Designing a nanobody against a DUF433 domain-containing protein

This site on an Actinomycetes DUF433 domain-containing protein poses a problem of mixed chemistry. Charged side chains, hydrophobic patches and exposed backbone lie close together, and a binder must cover the nonpolar surface without stranding polar groups. All structures and binding outcomes here are computed, not measured.

Target: MTIGEGGKAVAIAYLERAVYDMRQVDRLLRLTPGTALRWIDGYTRVGKNYPPIIRESATGSPLVTWGEFVETSLLSVYRNAGVPMSRMRPIVQALKRRFGTKYPLAHVRPWVDQGRNLVYEAQEEVGLDAGLRIVVEARSGQLRLSPAAETFFESVEFERVTDELGHTSPVKIAARLYPYRNDRAVVIDPERRSGVPVVRSVPTEILAQMVRAGDDVDVIADWYDLSPGQVRAAVDYENSLAG

Starting nanobody: QVQLVESGGGSVQAGGSLRLSCAASGNISSIIYAGWFRQAPGKEREGVAALNVPIGYTYYADSVKGRFTVSLDNAKNTVYLQMNSLKPEDTALYYCAAVPRYLSTGYLRPENYNYWGQGTQVTVSA

The predicted pose of the binder on its target:
Amino acid sequence: MTIGEGGKAVAIAYLERAVYDMRQVDRLLRLTPGTALRWIDGYTRVGKNYPPIIRESATGSPLVTWGEFVETSLLSVYRNAGVPMSRMRPIVQALKRRFGTKYPLAHVRPWVDQGRNLVYEAQEEVGLDAGLRIVVEARSGQLRLSPAAETFFESVEFERVTDELGHTSPVKIAARLYPYRNDRAVVIDPERRSGVPVVRSVPTEILAQMVRAGDDVDVIADWYDLSPGQVRAAVDYENSLAG
Amino acid sequence: QVQLVESGGGSVQAGGSLRLSCAASGNISSIIYAGWFRQAPGKEREGVAALNVPIGYTYYADSVKGRFTVSLDNAKNTVYLQMNSLKPEDTALYYCAAVPRYLSTGYLRPENYNYWGQGTQVTVSA
């Protein structure tokens, strides 16, 4: 038996699951085409190499892991900060070192308790722009999440994940995302339907297609053992992605 | 710099338990991994258990998995090794060690660790 295989192996296998290609990430996070590639794996422009924000260095792989997707979803909530997103690279890379993991922002510890102190210290170390701060100091001296960081944190369910052999990770990691603020029935889960948005286990796209085809919401709901509200949430969510 | 001081060693009969403590002082906020290593007479130092301090991942040698538990008390800056169901082959000088950098592998390899304690003796009699 290899050292570290038990608890870390469960969490790492979950986070390292290759779930998406770059176009799917752009679509799900409402990014302009090509943005996910630039943020995750870097790019070259006019002979200059722009390193990735998420990965330590460019790999050339078009496959995006669950951990990479989760951390990219954090970047997406800062898209309107008025500061170039490339300025997030120093903090993302510093957090990998400070927390000793490839996916620090997909673990719960940076977001809570004493982990916020490490984030705050890393922000000061790299000189992170005020508009990109993850942790801020309140008047009381208490460390709080910035509004953008709080939006991300509330969209993620952190839990101790369990593998098919019944082994449970020793730490809480990003298990799933709630991508639709209006209704948490819509979920993105790397263990369900290859990470497409679902209600329970039914892809939101399928529910929306049935409604567009003229099927009655109540009949669809009965067929899938869902509420009519859940079917409507799937339709509303899919409309929000298209628009 | 980091200083590490082990305690809790002693003699026990096979099947018994001991808890080792490793008190850390100095620049302890920089520590990423803390671990326990042991060296029996005539043998090379080997990794026993380790902990990623900021996140909480734990690592165990196969020979101790299920019997030993590594843990951390942040308030006391102390790393513990709870050793249960002790066997004579667990007899060794036990060392606490720490490293202030990310490790992608080799969490139980002694050459990856920068700071070391002086060791505490554990003796398990048949």

Numbering is sequential along each chain, not by an antibody scheme. Each round mutates the template, the best design so far, and is compared with it. Residues are the binder's unless marked as the target's.

Round 1. If Y57F were made, would you call the result a stronger or weaker binder? Prediction: Much weaker. In CDR2, Y57 lies against target K8, A11, H107, P170 and V171 and hydrogen-bonds to that histidine. Phenylalanine keeps the ring, yet the variant finds no reliable binding position, suggesting that the hydroxyl helps anchor the loop.

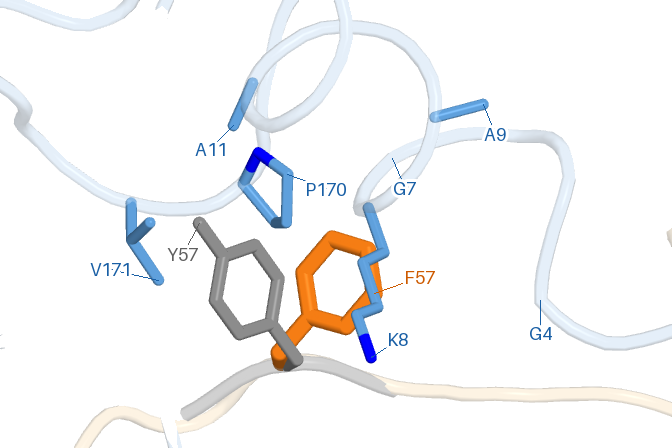
Y57F overlaid on the earlier pose near target K8, A11, P170 and V171, with the old side chain gray, the new one orange and target residues blue. Dashes in these pictures mark polar contacts in a single prediction; only those that persist from model to model count as bonds in the text.

Round 2. What is the expected effect of I55P+Y102S on binding? Prediction: Expected to diminish it greatly. I55 in CDR2 nestles among target F99, T101, H107 and V171, while Y102 in CDR3 covers target G100 and T101. Both replacements remove nonpolar surface, and proline also constrains the backbone. Either could explain why no dependable complex emerges.

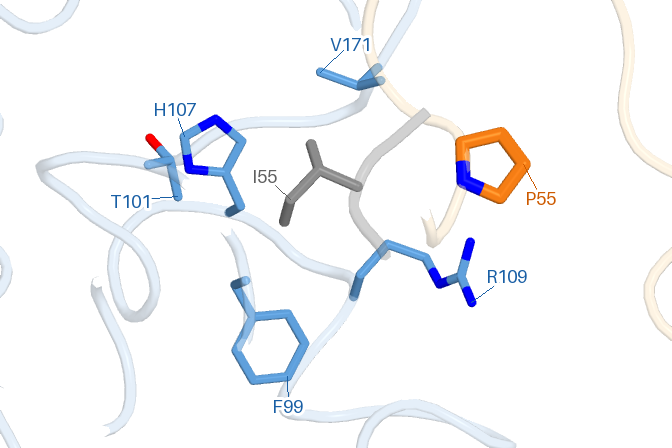
I55P overlaid on the earlier pose, with target F99, T101, H107 and V171.

Round 3. What does G56Y do to affinity for the target? Prediction: Reduces it sharply. G56 in CDR2 only grazes target V171, and with tyrosine there the binder's placement becomes uncertain. A large side chain may crowd the interface, or the loop may need glycine's backbone freedom.

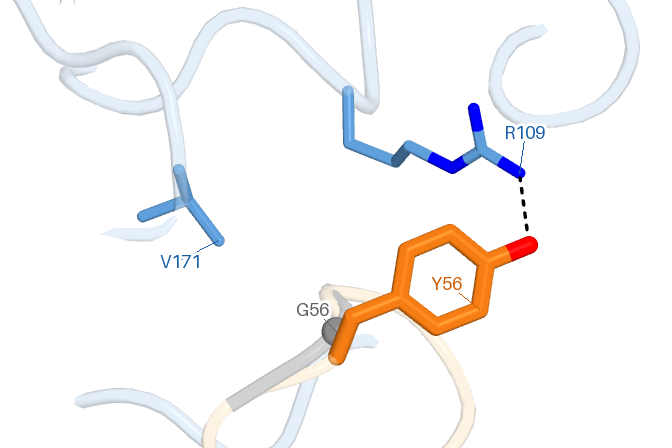
G56Y beside target R109 and V171.

Round 4. True or false: S29K+Y33W would outperform the template in binding the target. Prediction: False, it would underperform. In CDR1, position 29 goes from brushing target L118 to forming a salt bridge with target E121. However, Y33 hydrogen-bonds to the backbone of target G100, and W33 keeps no lasting contact. That loss plausibly outweighs the new charge pair.

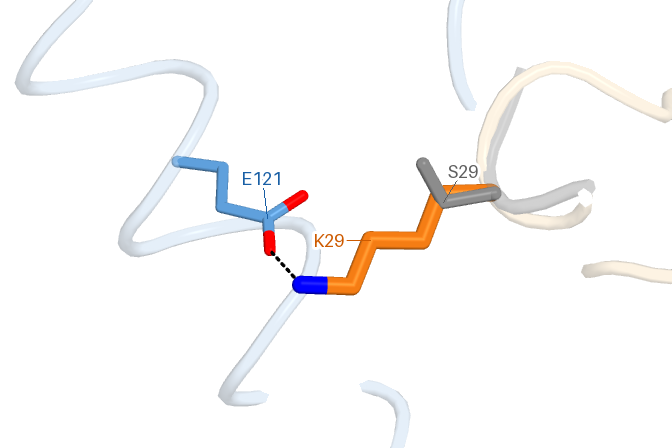
S29K with target E121.

Round 5. Would Y33W+G56L+Y107K tighten or loosen the grip on the target? Prediction: Loosen it greatly. Y107 in CDR3 rests against target K8 and hydrogen-bonds to it, so lysine here could bring like charges together. The variant also gives up Y33's bond to target G100 and adds bulk at position 56. It has no reliable pose, and the causes cannot be separated.

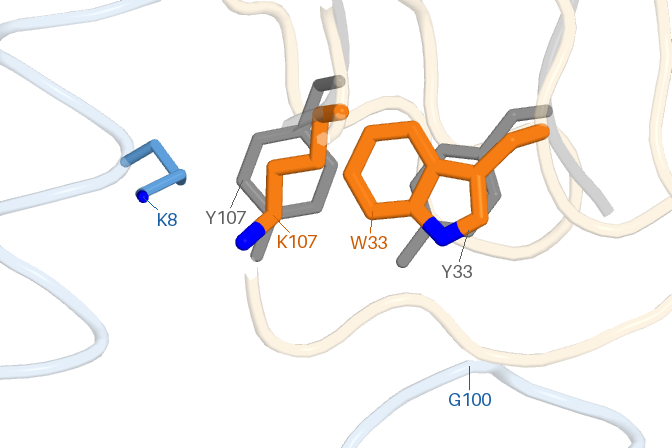
Y107K and Y33W with target K8 and G100.

Round 6. With I32V, would you call the result a stronger or weaker binder? Prediction: Stronger. I32 in CDR1 presses against target R98, whereas the shorter valine only skims target R97, R98 and G100. Trimming it may let the neighboring loops settle better, though these contacts alone do not explain the gain. I32V enters the template.

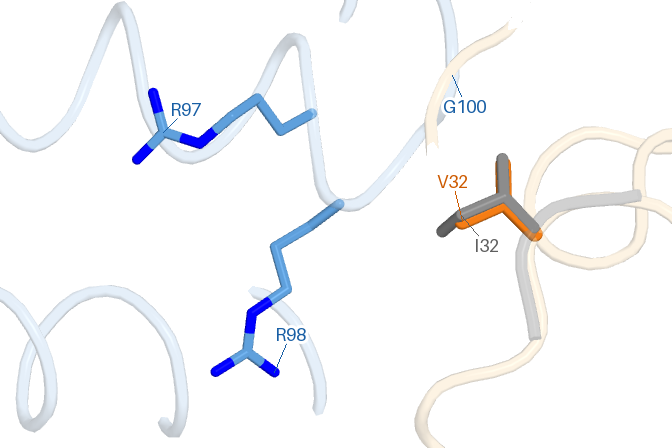
I32V near target R97, R98 and G100.

Round 7. In short, what effect is Y33F expected to have on binding? Prediction: Expected to diminish it. Without the hydroxyl, the hydrogen bond to the backbone of target G100 disappears, and F33 makes no persistent contact. As tryptophan also loses this bond, the position appears to need a well-placed polar group as well as a ring.

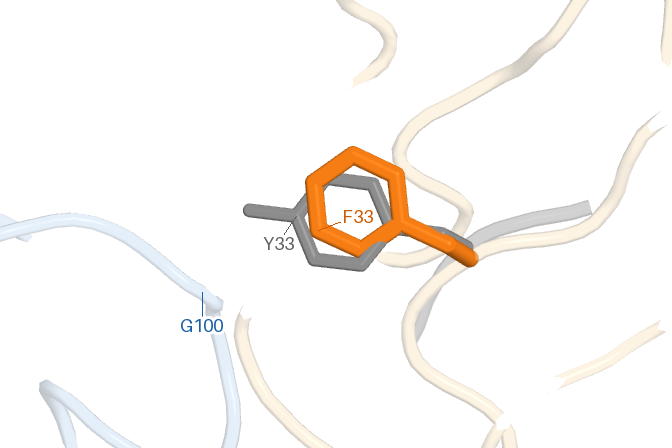
Y33F beside target G100.

Round 8. What does N52Q+Y102N+Y107R do to affinity? Prediction: Reduces it greatly. N52 in CDR2 hydrogen-bonds to the backbone of target F99 and G100, a geometry the longer glutamine may miss. N102 offers less surface to target G100 and T101, and R107 would replace a hydrogen-bond partner of target K8 with a like charge. No trustworthy complex results, and any of these could be responsible.

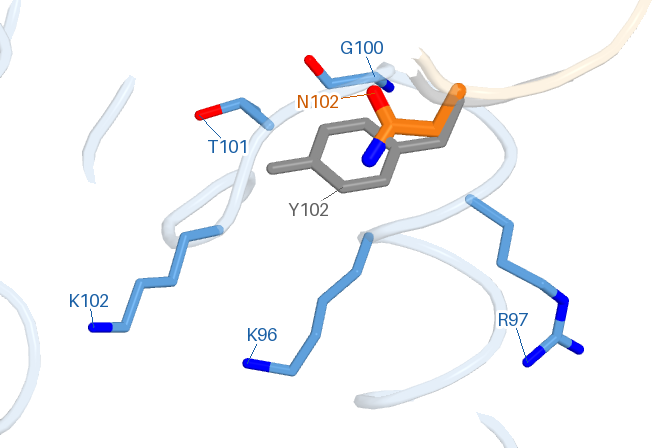
Y102N overlaid on the earlier pose, with target G100, T101 and K102.

Round 9. True or false: P54K+I55S+Y59G would bind the target better than the template does. Prediction: False, it would fall far behind. In this template, P54 sits against target F99 and L118, and its backbone hydrogen-bonds to target R109. I55 also reaches that arginine, and Y59 leans on target K8. Losing so much CDR2 packing, while placing lysine near an arginine, probably explains why the binder finds no settled position.

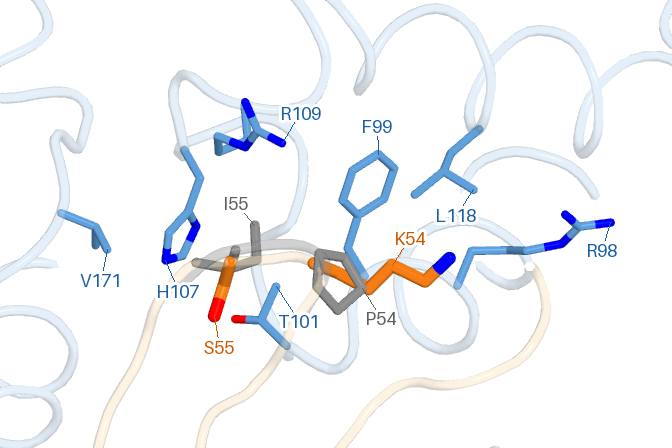
I55S and P54K overlaid on the earlier pose, with target F99, H107, R109 and L118.

Round 10. Would P100L tighten or loosen the grip? Prediction: Loosen it. Neither proline nor leucine at this CDR3 position keeps in touch with the target, so contacts offer no explanation. Proline's rigidity may help shape the loop.

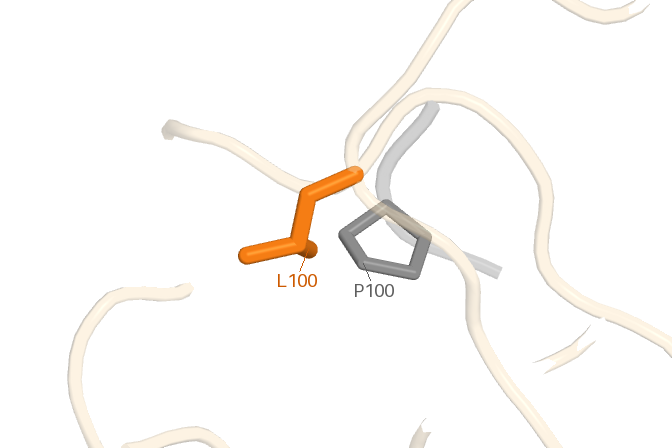
P100L, with no target residue close enough to be drawn.

Round 11. If Y33F+I55T+Y102G were made, would the binder be stronger or weaker? Prediction: Much weaker, with no reliable pose. Y33F removes the bond to target G100, threonine brings a polar group against the patch around target F99, and glycine leaves no side chain to cover target G100 and T101. The drop exceeds that of Y33F alone, so one or both of the other mutations probably contribute.

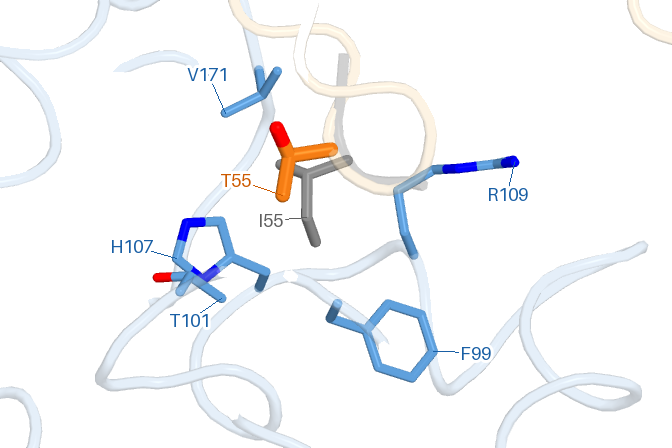
I55T overlaid on the earlier pose, with target F99, T101, H107 and V171.

Round 12. How is Y33W+N52R expected to affect binding? Prediction: Expected to diminish it greatly. Y33 and N52 both hydrogen-bond to the backbone of the target's F99–G100 stretch. Their bulkier replacements probably cannot reproduce that close fit, and the modelled binder has no well-defined position.

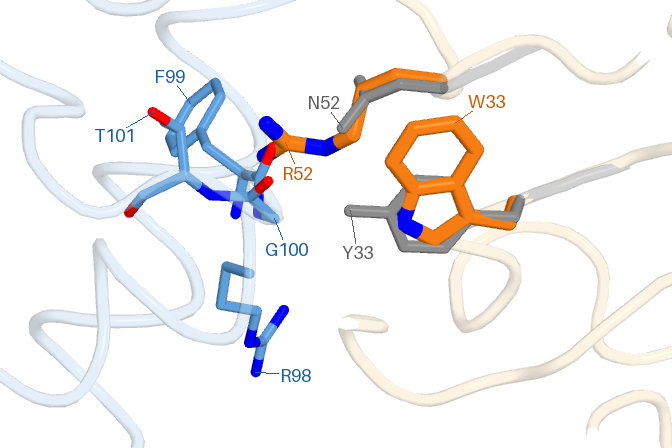
N52R and Y33W overlaid on the earlier pose, with target R98, F99, G100 and T101.

Round 13. What does Y59T do to affinity for the target? Prediction: Reduces it sharply. The Y59 ring lies along target K8, and aromatic rings pair well with lysine's long, positively charged side chain. Threonine is probably too short to substitute, and no convincing complex forms.

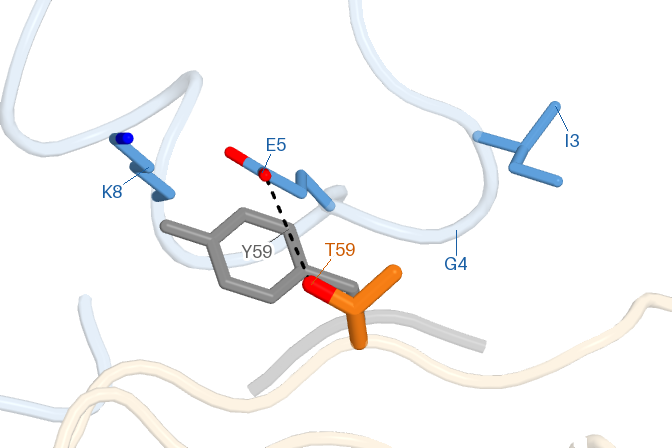
Y59T near target I3, G4, E5 and K8.

Round 14. True or false: S30R+I55L would outperform the template. Prediction: True, it would. S30 in CDR1 has no regular partner, whereas R30 forms a salt bridge with target E125 and lies against target R98 despite their like charges. L55 gives up target V171 but still meets target F99, T101, H107 and R109. The salt bridge may drive the gain, although neither mutation is tested alone. Both enter the template.

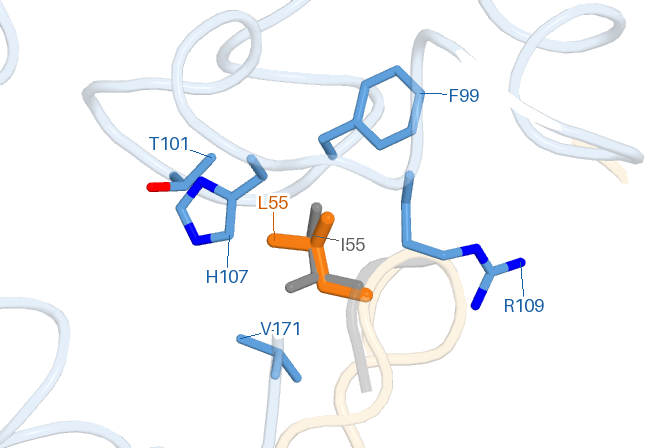
I55L among target F99, T101, H107, R109 and V171.

Round 15. Would Y102R+S104P+T105D tighten or loosen the grip? Prediction: Tighten it. R102 retains tyrosine's contact with target G100 and T101, extends to target K102 and forms a salt bridge with target E56. Its length and charge seem to suit this spot. CDR3 positions 104 and 105 have no lasting target contact before or after, but could affect loop shape, so the credit remains unassigned. All three are kept.

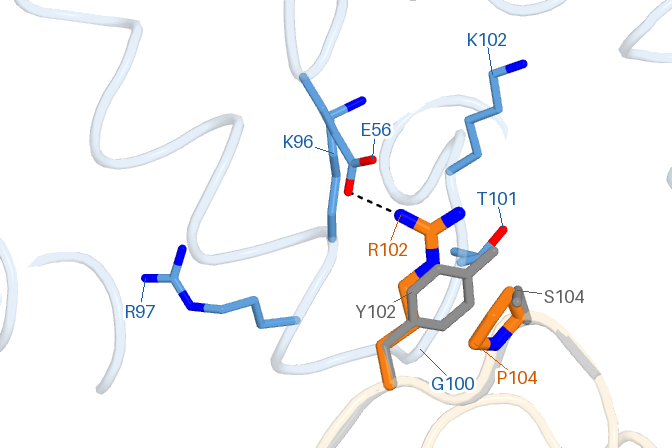
Y102R and S104P, with target E56, G100, T101 and K102.

The best design carries S30R+I32V+I55L+Y102R+S104P+T105D. It is predicted to bind far better than the starting nanobody, with a confidently modelled interface.

Final nanobody: QVQLVESGGGSVQAGGSLRLSCAASGNISRIVYAGWFRQAPGKEREGVAALNVPLGYTYYADSVKGRFTVSLDNAKNTVYLQMNSLKPEDTALYYCAAVPRRLPDGYLRPENYNYWGQGTQVTVSA

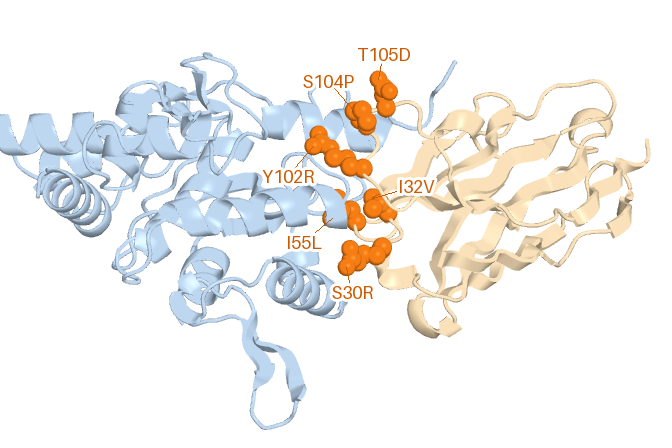
The final complex, with the target pale blue, the binder pale orange and side chains that differ from the start as orange spheres.

The predictions favor an interface centered on CDR2. P54 and a hydrophobic residue at 55, leucine in the best design, cover the patch around target F99, next to a glycine at 56. Y57 supplies packing and a hydrogen bond to target H107, while Y59 and Y107 flank target K8. Y33 and the short amide of N52 bond to the target's backbone at G100 and F99.

Around this core, the favored designs have arginines at 30 and 102 reaching target E125 and E56, valine at 32 and proline at 100. The predictions argue against removing the hydroxyl at 33 or 57, enlarging 56 or shrinking 59. Less certainly, because these mutations come only in combinations, they disfavor longer side chains at 52, polar ones at 55, small ones at 102 and positive charge at 54 or 107.